Antibody Fv variants against a Rhizocola hellebori DUF1508 protein

The target was a DUF1508 domain-containing protein from Rhizocola hellebori, possibly just one domain of it. All structures and outcomes here were computed, and none was tested experimentally.

Target sequence: MAGIGPTGWTLEGRWWNGAYGRIARRDMWLYTNGYVWRVEARQGDGDAAVWSKQFTSEQLARELAAQMMARSGDQWRDLTSLVQSPPTAGR

Starting Fv: VH: EVQLQQPGPVLVKPGPSVKISCKASGFTYTSRYMHWVKQSHGKSLEWIGLVNIDSGYTYYNQQFKGKATLTVDTSSSTAYMDLNSLTSEDSAVYYCTRTEHSYEPKIVWGTGTTVTVSS VL: QIVLTQSPALMAASPGEKVTITCSVSSSDSDNIIHWYQQKSETSPKPWIYGTSNLHSGVPVRFSGSGSGTSYSLTISSMEAEDAATYYCQQVNSFPLTFGGGTKLEIK

The two are predicted to dock like this:
């Protein structure tokens, strides 16, 4: 999913562990439909999450993502602004 | 105090369109989504669609695609729903709903707008 | 689309009775997240239970929510007159979002 979550969902966060390749690369996704927040871990460039969890709380979802990234020991890079559409000037 | 204010009842004839506002106030955290819901008299609730209030992104229930148009004006914290080509089947109460997010989500429903389409 | 079937559509209960309202979900391919709303005449639906089992602030503790897979319920441990209302379930994690047909609960 290049820059947008599943149809109808908005990607609110994306992080990359800085590694390359099918085995070492990890991405963390955060997306929402306004009722539910999903945190997904992805490996390589696969089409499906390695795991995912759903929350009704944005804060708890963000805390899980942060905890998972902190425990990995990797140097995670925040790609969120690069994969979201920038605001239009007429906003 | 968190509120979603909608206009009072409207009576319209078949054919034209109506535009219903939903003004947000009192939110301390911002959900990026406003959802719209139709409640027909004596019937269940139907989800119409959503709009992202920051980007204007919309996603519709297929049953309402072409009937409803969802927009936002971020400068006034107001979302809008335009219902076109009105028929008696559009007579209902229309709600906007939004969630203020924190550790415990606070779901808020608008005051509701009764649309009556009558010849 | 996921269909939510509530039962019963209409019921009455005496003060003090246990009340159980069910919401059956047509598919369980993924986890369902169910919200419940209470609606009284001429008012907006009020959020009542979120995430299947969590009470919204101000909801009396005699209410509870439970369920998994395709079967969910709202339970009132001891009916009170103020609990007379229509209750709706909603699934919130599969598009299009859908609601149950409602259960009208009356006091005897």
């Amino acid at each position: 999913m290049a820059g947008i979550g599943p149809t109808g969902w908005t990607l609110e966060g994306r992080w990359w562990n800085g590694a390359y390749g099918r085995i070492a690369r990890r991405d963390m996704w955060l997306y929402t439909n306004g009722y539910v927040w999903r945190v997904e871990a992805r490996q390589g460039d696969g089409d499906a999450a390695v795991w995912s969890k759903q929350f009704t709380s944005e804060q708890l979802a963000r805390e899980l993502a942060a905890q998972m990234m902190a425990r990995s020991g990797d140097q995670w890079r925040d790609l969120t602004s690069l994969v979201q559409s920038p605001p239009t000037a007429g906003r | 105090e968190v509120q979603l204010q909608q206009p009072g009842p409207v009576l319209v004839k078949p054919g034209p369109s109506v535009k219903i506002s939903c003004k947000a106030s009192g939110f301390t955290y911002t959900s990026r989504y406003m959802h719209w819901v139709k409640q027909s008299h004596g019937k269940s609730l139907e989800w119409i669609g959503l709009v992202n209030i920051d980007s204007g992104y919309t996603y519709y229930n297929q049953q309402f695609k072409g009937k409803a148009t969802l927009t936002v004006d971020t400068s006034s914290s107001t979302a809008y729903m335009d219902l076109n080509s009105l028929t008696s089947e559009d007579s209902a109460v229309y709600y906007c709903t939004r969630t203020e997010h924190s550790y415990e989500p606070k779901i808020v429903w608008g005051t509701g707008t009764t649309v009556t389409v009558s010849s | 689309q996921i269909v939510l079937t509530q039962s019963p559509a209409l019921m009455a209960a005496s003060p003090g009775e246990k009340v159980t309202i069910t919401c059956s979900v047509s598919s369980s391919d993924s986890d369902n997240i169910i919200h419940w709303y209470q609606q009284k005449s001429e008012t907006s639906p009020k959020p009542w239970i979120y995430g299947t089992s969590n009470l919204h602030s101000g909801v009396p503790v005699r209410f509870s929510g439970s369920g998994s897979g395709t079967s969910y319920s709202l339970t009132i441990s001891s009916m009170e007159a103020e609990d007379a209302a229509t209750y709706y379930c909603q699934q919130v994690n599969s598009f299009p979002l859908t609601f149950g047909g409602g259960t009208k609960l009356e006091i005897k």

The site included the target's Thr7–Thr10 stretch, a turn and strands spanning Thr32–Arg38, and Gln54–Glu63, which runs into a helix. Residues are numbered sequentially along each chain, not by an antibody scheme. Each variant was compared with its parent, the best design up to that point.

Heavy-chain p.His101Trp, in CDR-H3, was predicted to disfavor binding. The histidine had hydrogen-bonded to the target's Gly34 backbone and to Trp37, against which it also packed. The variant could not be placed reliably, perhaps because the larger indole cannot reproduce that polar geometry.

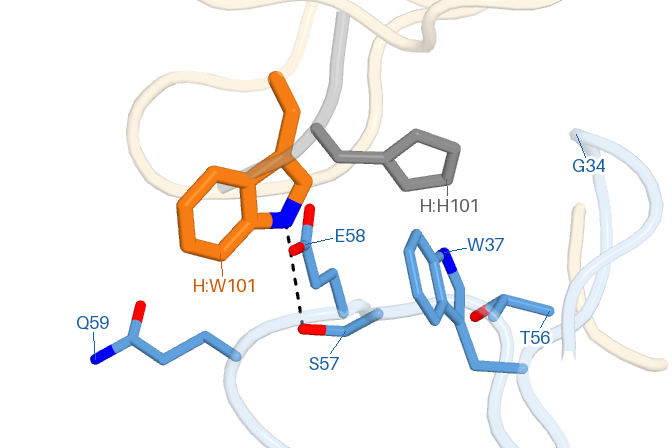
Heavy-chain p.His101Trp near target Gly34 and Trp37, with the old side chain gray, the new one orange and target residues blue. Throughout, dashed lines are the polar contacts of just the one model drawn; the text goes by what most predictions agree on, which may be fewer bonds.

Given heavy-chain p.Asp54Glu/p.Thr99Leu and light-chain p.Leu97Glu, predicted binding dropped sharply. Heavy-chain Asp54 had made no stable contact and Thr99 had grazed target Gly34 and Tyr35, while light-chain Leu97 had packed against Tyr35. No dependable pose emerged. Burying a carboxylate beside that ring may be costly, but the three effects were inseparable.

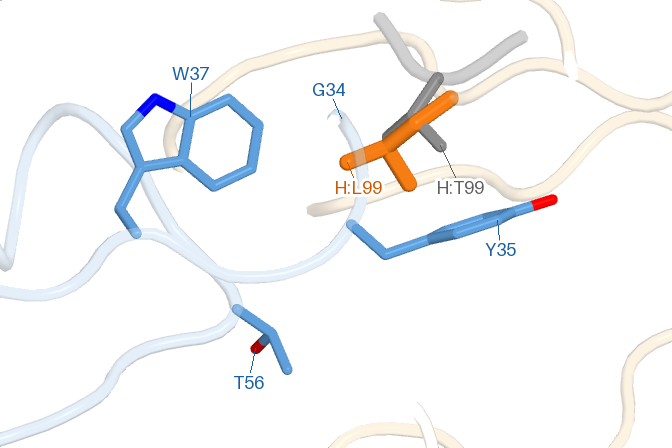
Heavy-chain p.Thr99Leu near target Gly34, Tyr35 and Trp37.

Modelled binding with light-chain p.Leu97Ile held. Isoleucine, equally large and nonpolar, kept this CDR-L3 position against target Tyr35. Elsewhere in the light chain, Gln90 gained a hydrogen bond to Tyr35, while His35 lost its packing there and Asn93 its bond to target Gln54. The parent was retained.

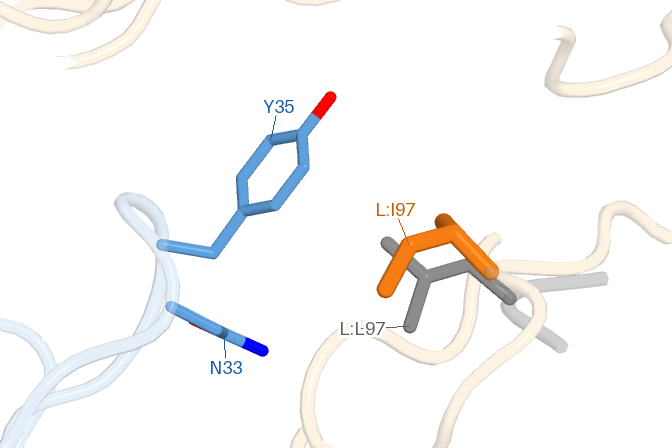
Light-chain p.Leu97Ile near target Asn33 and Tyr35.

Light-chain p.Leu97Arg left the parent the far better predicted binder. A long, charged side chain replaced the leucine against target Tyr35, and the complex became uncertain. With isoleucine tolerated, this suggested a space suited to a medium-sized hydrophobic residue.

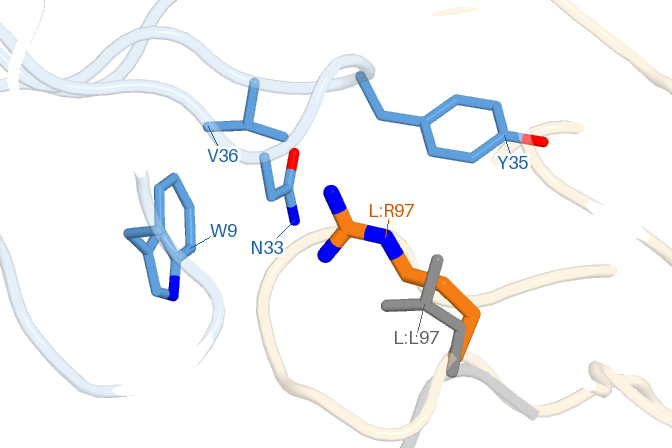
Light-chain p.Leu97Arg, laid onto the parent's pose, near target Trp9, Asn33, Tyr35 and Val36.

Heavy-chain p.Tyr103Leu with light-chain p.Ile33Pro was computed to disfavor binding strongly. Heavy-chain Tyr103 had lain along target Gln59, Leu60 and Glu63, hydrogen-bonding to Glu63 and, through its backbone, to Ser57. Light-chain Ile33 had packed against target Val36 and Gln54. Leucine lacks the hydroxyl and proline constrains the backbone, so either could explain the absence of a reliable pose.

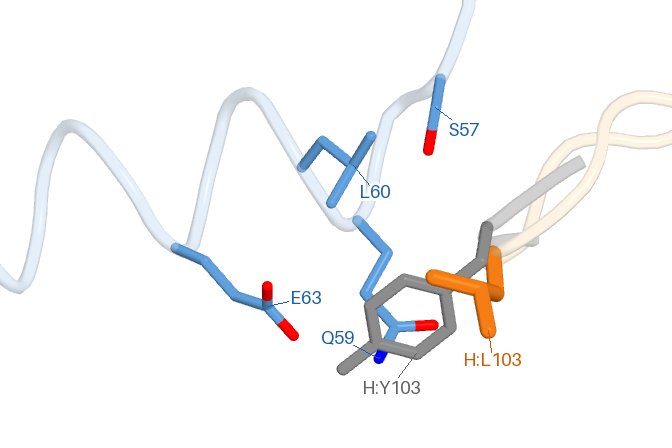
Heavy-chain p.Tyr103Leu near target Ser57, Gln59, Leu60 and Glu63.

With heavy-chain p.Tyr59Leu and light-chain p.Gly51Ser, expected binding fell steeply. Heavy-chain Tyr59 had covered target Thr7 and Gly8, and light-chain Gly51 had only brushed Thr56. The variant found no convincing placement. Losing a flat ring over the target's glycine, or crowding CDR-L2, could have been responsible.

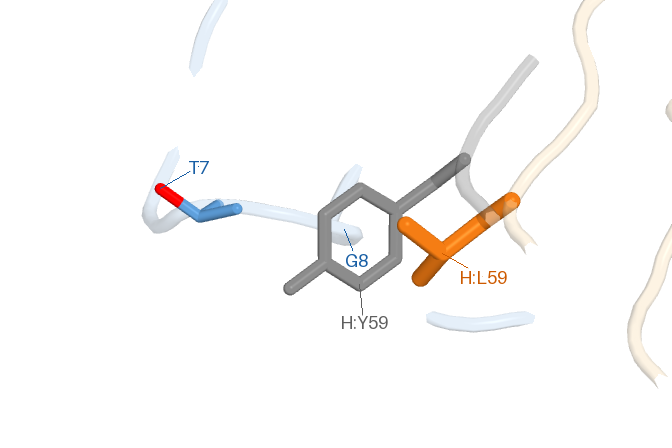
Heavy-chain p.Tyr59Leu near target Thr7 and Gly8.

Predicted binding with light-chain p.Ile33Leu worsened. Both isomers packed against target Val36 and Gln54, so the contacts did not explain the loss.

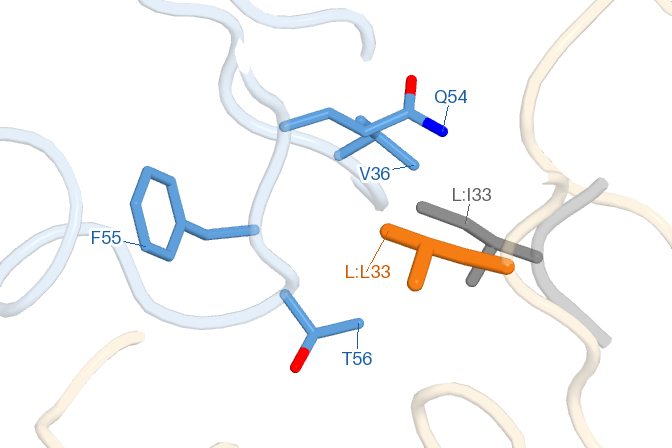
Light-chain p.Ile33Leu near target Val36, Gln54, Phe55 and Thr56.

Light-chain p.Val92Met/p.Phe95Trp was predicted to outperform the parent, and replaced it. Trp95 kept phenylalanine's packing on target Gly8, Trp9 and Asn33 and added a hydrogen bond to the Thr7 backbone, which an indole NH can donate and a phenyl ring cannot. Met92 kept its backbone bond to target Asn33 and its Tyr35 packing but lost Val36. Heavy-chain Tyr29 gained a bond to target Glu58, while light-chain His35 left Tyr35. The tryptophan was a plausible source of the gain, though it was not tested alone.

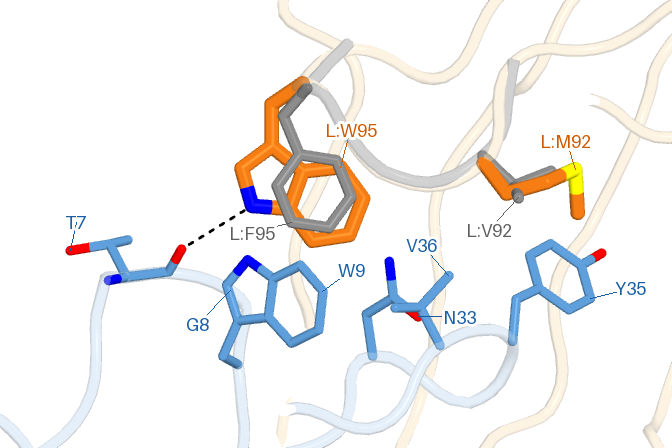
Light-chain p.Val92Met/p.Phe95Trp near target Thr7, Gly8, Trp9, Asn33, Tyr35 and Val36.

Heavy-chain p.Ser102Gly disfavored binding in the model. Glycine preserved the serine's backbone hydrogen bonds to target Ser57, Glu58 and Gln59. The bond from heavy-chain Tyr29 to Glu58 disappeared, however, a possible indirect cost in this parent.

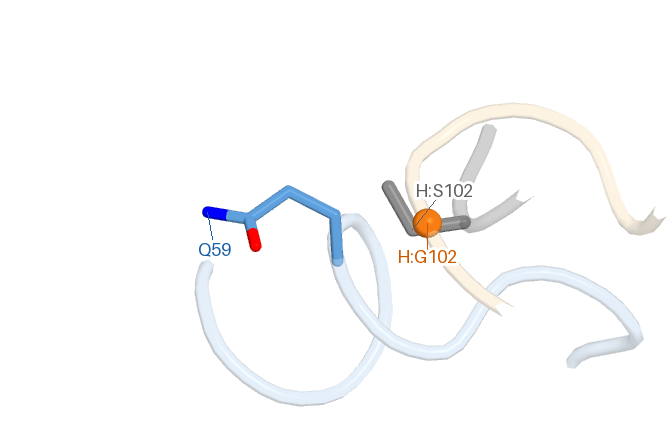
Heavy-chain p.Ser102Gly near target Gln59.

Given heavy-chain p.Thr99Tyr/p.Ser102Gln/p.Tyr103His, computed binding dropped substantially. In this parent, Thr99 had bonded to the target's Gly34 backbone, Ser102 to Ser57–Gln59 and Tyr103 to Glu63. No trustworthy pose remained. Enlarging two small residues while shortening the tyrosine may have disrupted the fit of CDR-H3.

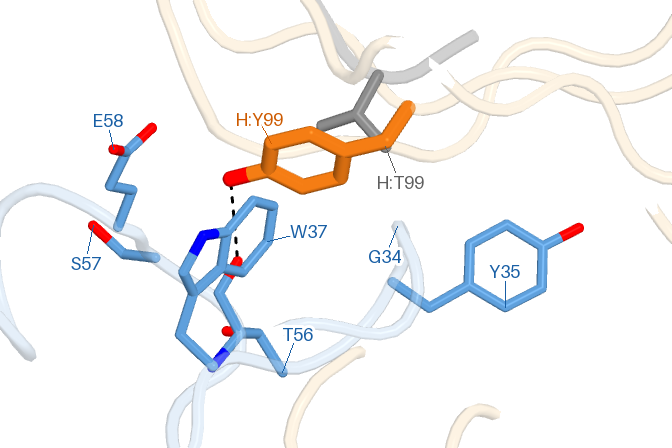
Heavy-chain p.Thr99Tyr near target Gly34, Tyr35 and Trp37.

Predicted binding with heavy-chain p.Thr99Val/p.Ser102Gly and light-chain p.Met92Val improved, and all three were carried forward. Heavy-chain Val99, shaped like threonine but nonpolar, traded the Gly34 bond for packing on target Tyr35, and Gly102 kept its backbone bonds. Light-chain Val92 recovered target Val36 as Asn93 lost it, and light-chain His35 returned to Tyr35. The heavy-chain Tyr29 bond to Glu58 was lost again. Since glycine alone had fared worse, better hydrophobic enclosure of Tyr35 and Val36 was a likelier explanation, although neither valine was isolated.

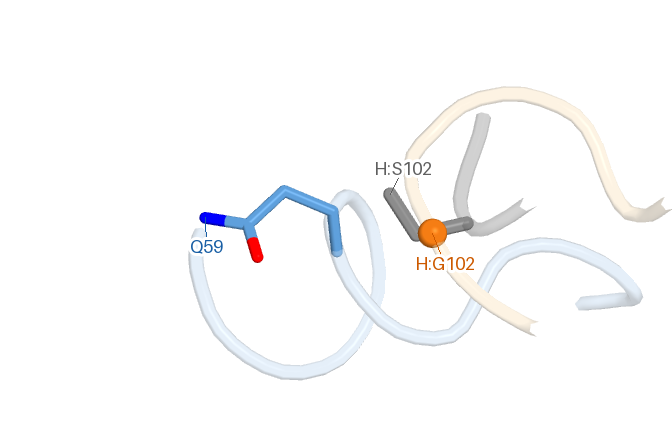
Heavy-chain p.Ser102Gly near target Gln59.

Heavy-chain p.Tyr33Leu, in CDR-H1, outperformed the parent as a predicted binder and succeeded it. The tyrosine had hydrogen-bonded to target Thr10 and the Gly8 backbone while packing on Thr10, Asn33 and Gly34. Leucine gave up both bonds and packed on Thr32, Asn33 and Gly34, and heavy-chain Arg32 lost contact with target Glu12. A compact fit against the turn apparently mattered more than those polar contacts.

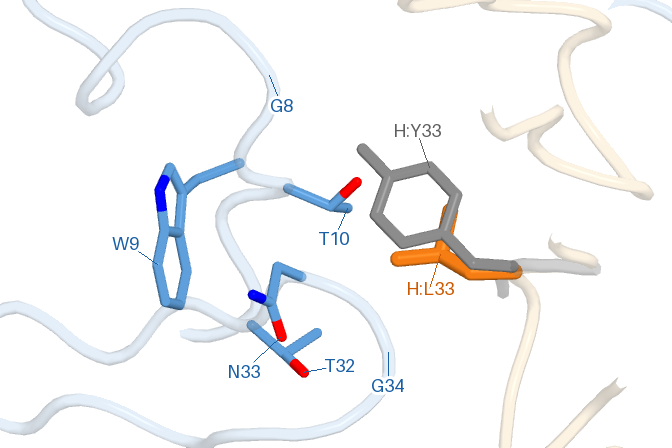
Heavy-chain p.Tyr33Leu near target Gly8, Thr10, Thr32, Asn33 and Gly34.

Heavy-chain p.Leu33Tyr/p.Tyr103Val was predicted to disfavor binding heavily. Tyr33 regained hydrogen bonds to target Thr10 but left Thr32. Val103 kept the backbone bond to target Ser57 and packing on Gln59, but no longer reached Leu60 or Glu63. The reversion undid the previous gain, and the lost helix contacts probably deepened the loss.

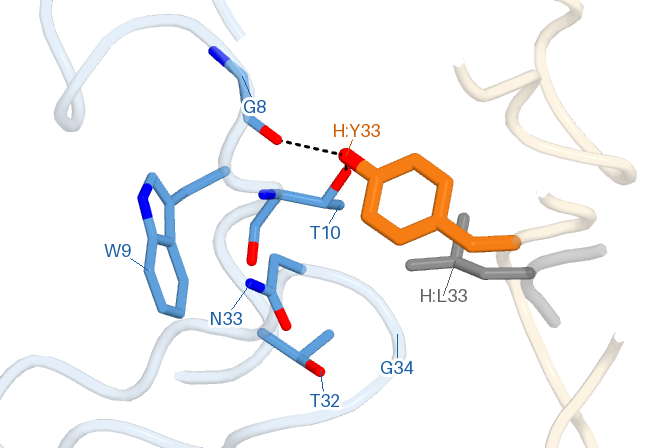
Heavy-chain p.Leu33Tyr near target Thr10, Thr32, Asn33 and Gly34.

Given light-chain p.Ile33Leu in this later parent, modelled binding stayed level, and isoleucine was kept. Packing on target Val36 and Gln54 was again unchanged. The earlier penalty thus seemed to depend on the surrounding sequence.

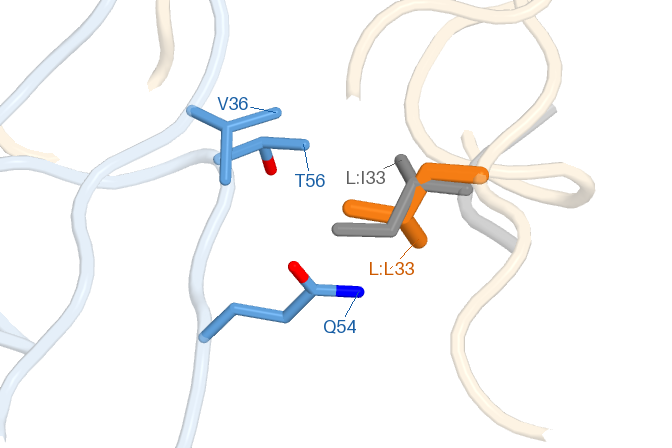
Light-chain p.Ile33Leu near target Val36, Gln54 and Thr56.

Expected binding with heavy-chain p.Gly102Ser and light-chain p.Val92Ala/p.Trp95Ser worsened greatly. Light-chain Ser95 only skimmed target Thr7–Trp9, and Ala92 lost Val36, which Asn93 picked up. Heavy-chain Ser102 lost the backbone bonds to target Ser57–Gln59, and heavy-chain Tyr57 shifted from Gly8 to Thr10. Since serine had made those bonds in earlier designs, shrinking the CDR-L3 side chains may have unsettled the whole pose.

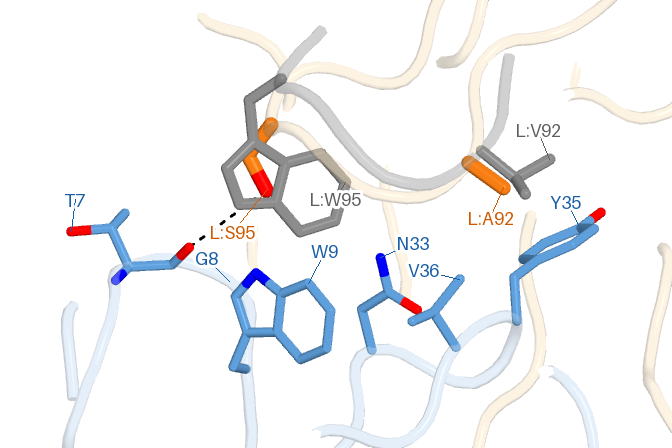
Light-chain p.Val92Ala/p.Trp95Ser near target Thr7, Gly8, Trp9, Asn33, Tyr35 and Val36.

The best design overall carried heavy-chain p.Tyr33Leu/p.Thr99Val/p.Ser102Gly and light-chain p.Phe95Trp. It was predicted to bind far better than the starting Fv, with a confidently modelled interface.

Final Fv: VH: EVQLQQPGPVLVKPGPSVKISCKASGFTYTSRLMHWVKQSHGKSLEWIGLVNIDSGYTYYNQQFKGKATLTVDTSSSTAYMDLNSLTSEDSAVYYCTRVEHGYEPKIVWGTGTTVTVSS VL: QIVLTQSPALMAASPGEKVTITCSVSSSDSDNIIHWYQQKSETSPKPWIYGTSNLHSGVPVRFSGSGSGTSYSLTISSMEAEDAATYYCQQVNSWPLTFGGGTKLEIK

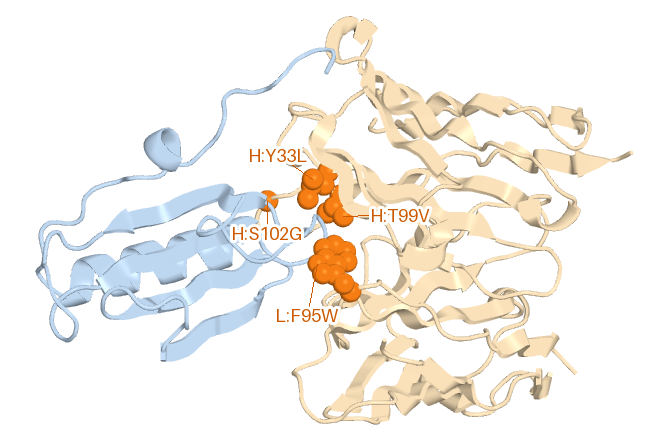
The final complex, with the target pale blue, the binder pale orange and side chains differing from the start as orange spheres.

Overall, the predictions favored enclosing the target's Thr32–Val36 turn with modest hydrophobic side chains: leucine at heavy-chain 33, valine at heavy-chain 99 and light-chain 92, leucine or isoleucine at light-chain 97, and isoleucine at light-chain 33. The target's Thr7–Trp9 stretch suited aromatics, namely light-chain Trp95 and heavy-chain Tyr57 and Tyr59. In CDR-H3, the models favored His101 bonding to target Gly34 and Trp37, a small residue at 102 pairing through its backbone with Ser57–Gln59, and Tyr103 reaching Glu63.

The clearest things to avoid were arginine at light-chain 97 and tryptophan at heavy-chain 101. Glutamate at light-chain 97, larger residues at heavy-chain 99 and smaller replacements for the interface aromatics at heavy-chain 59 and 103 or light-chain 95 also accompanied large predicted losses, though only in combination with other substitutions.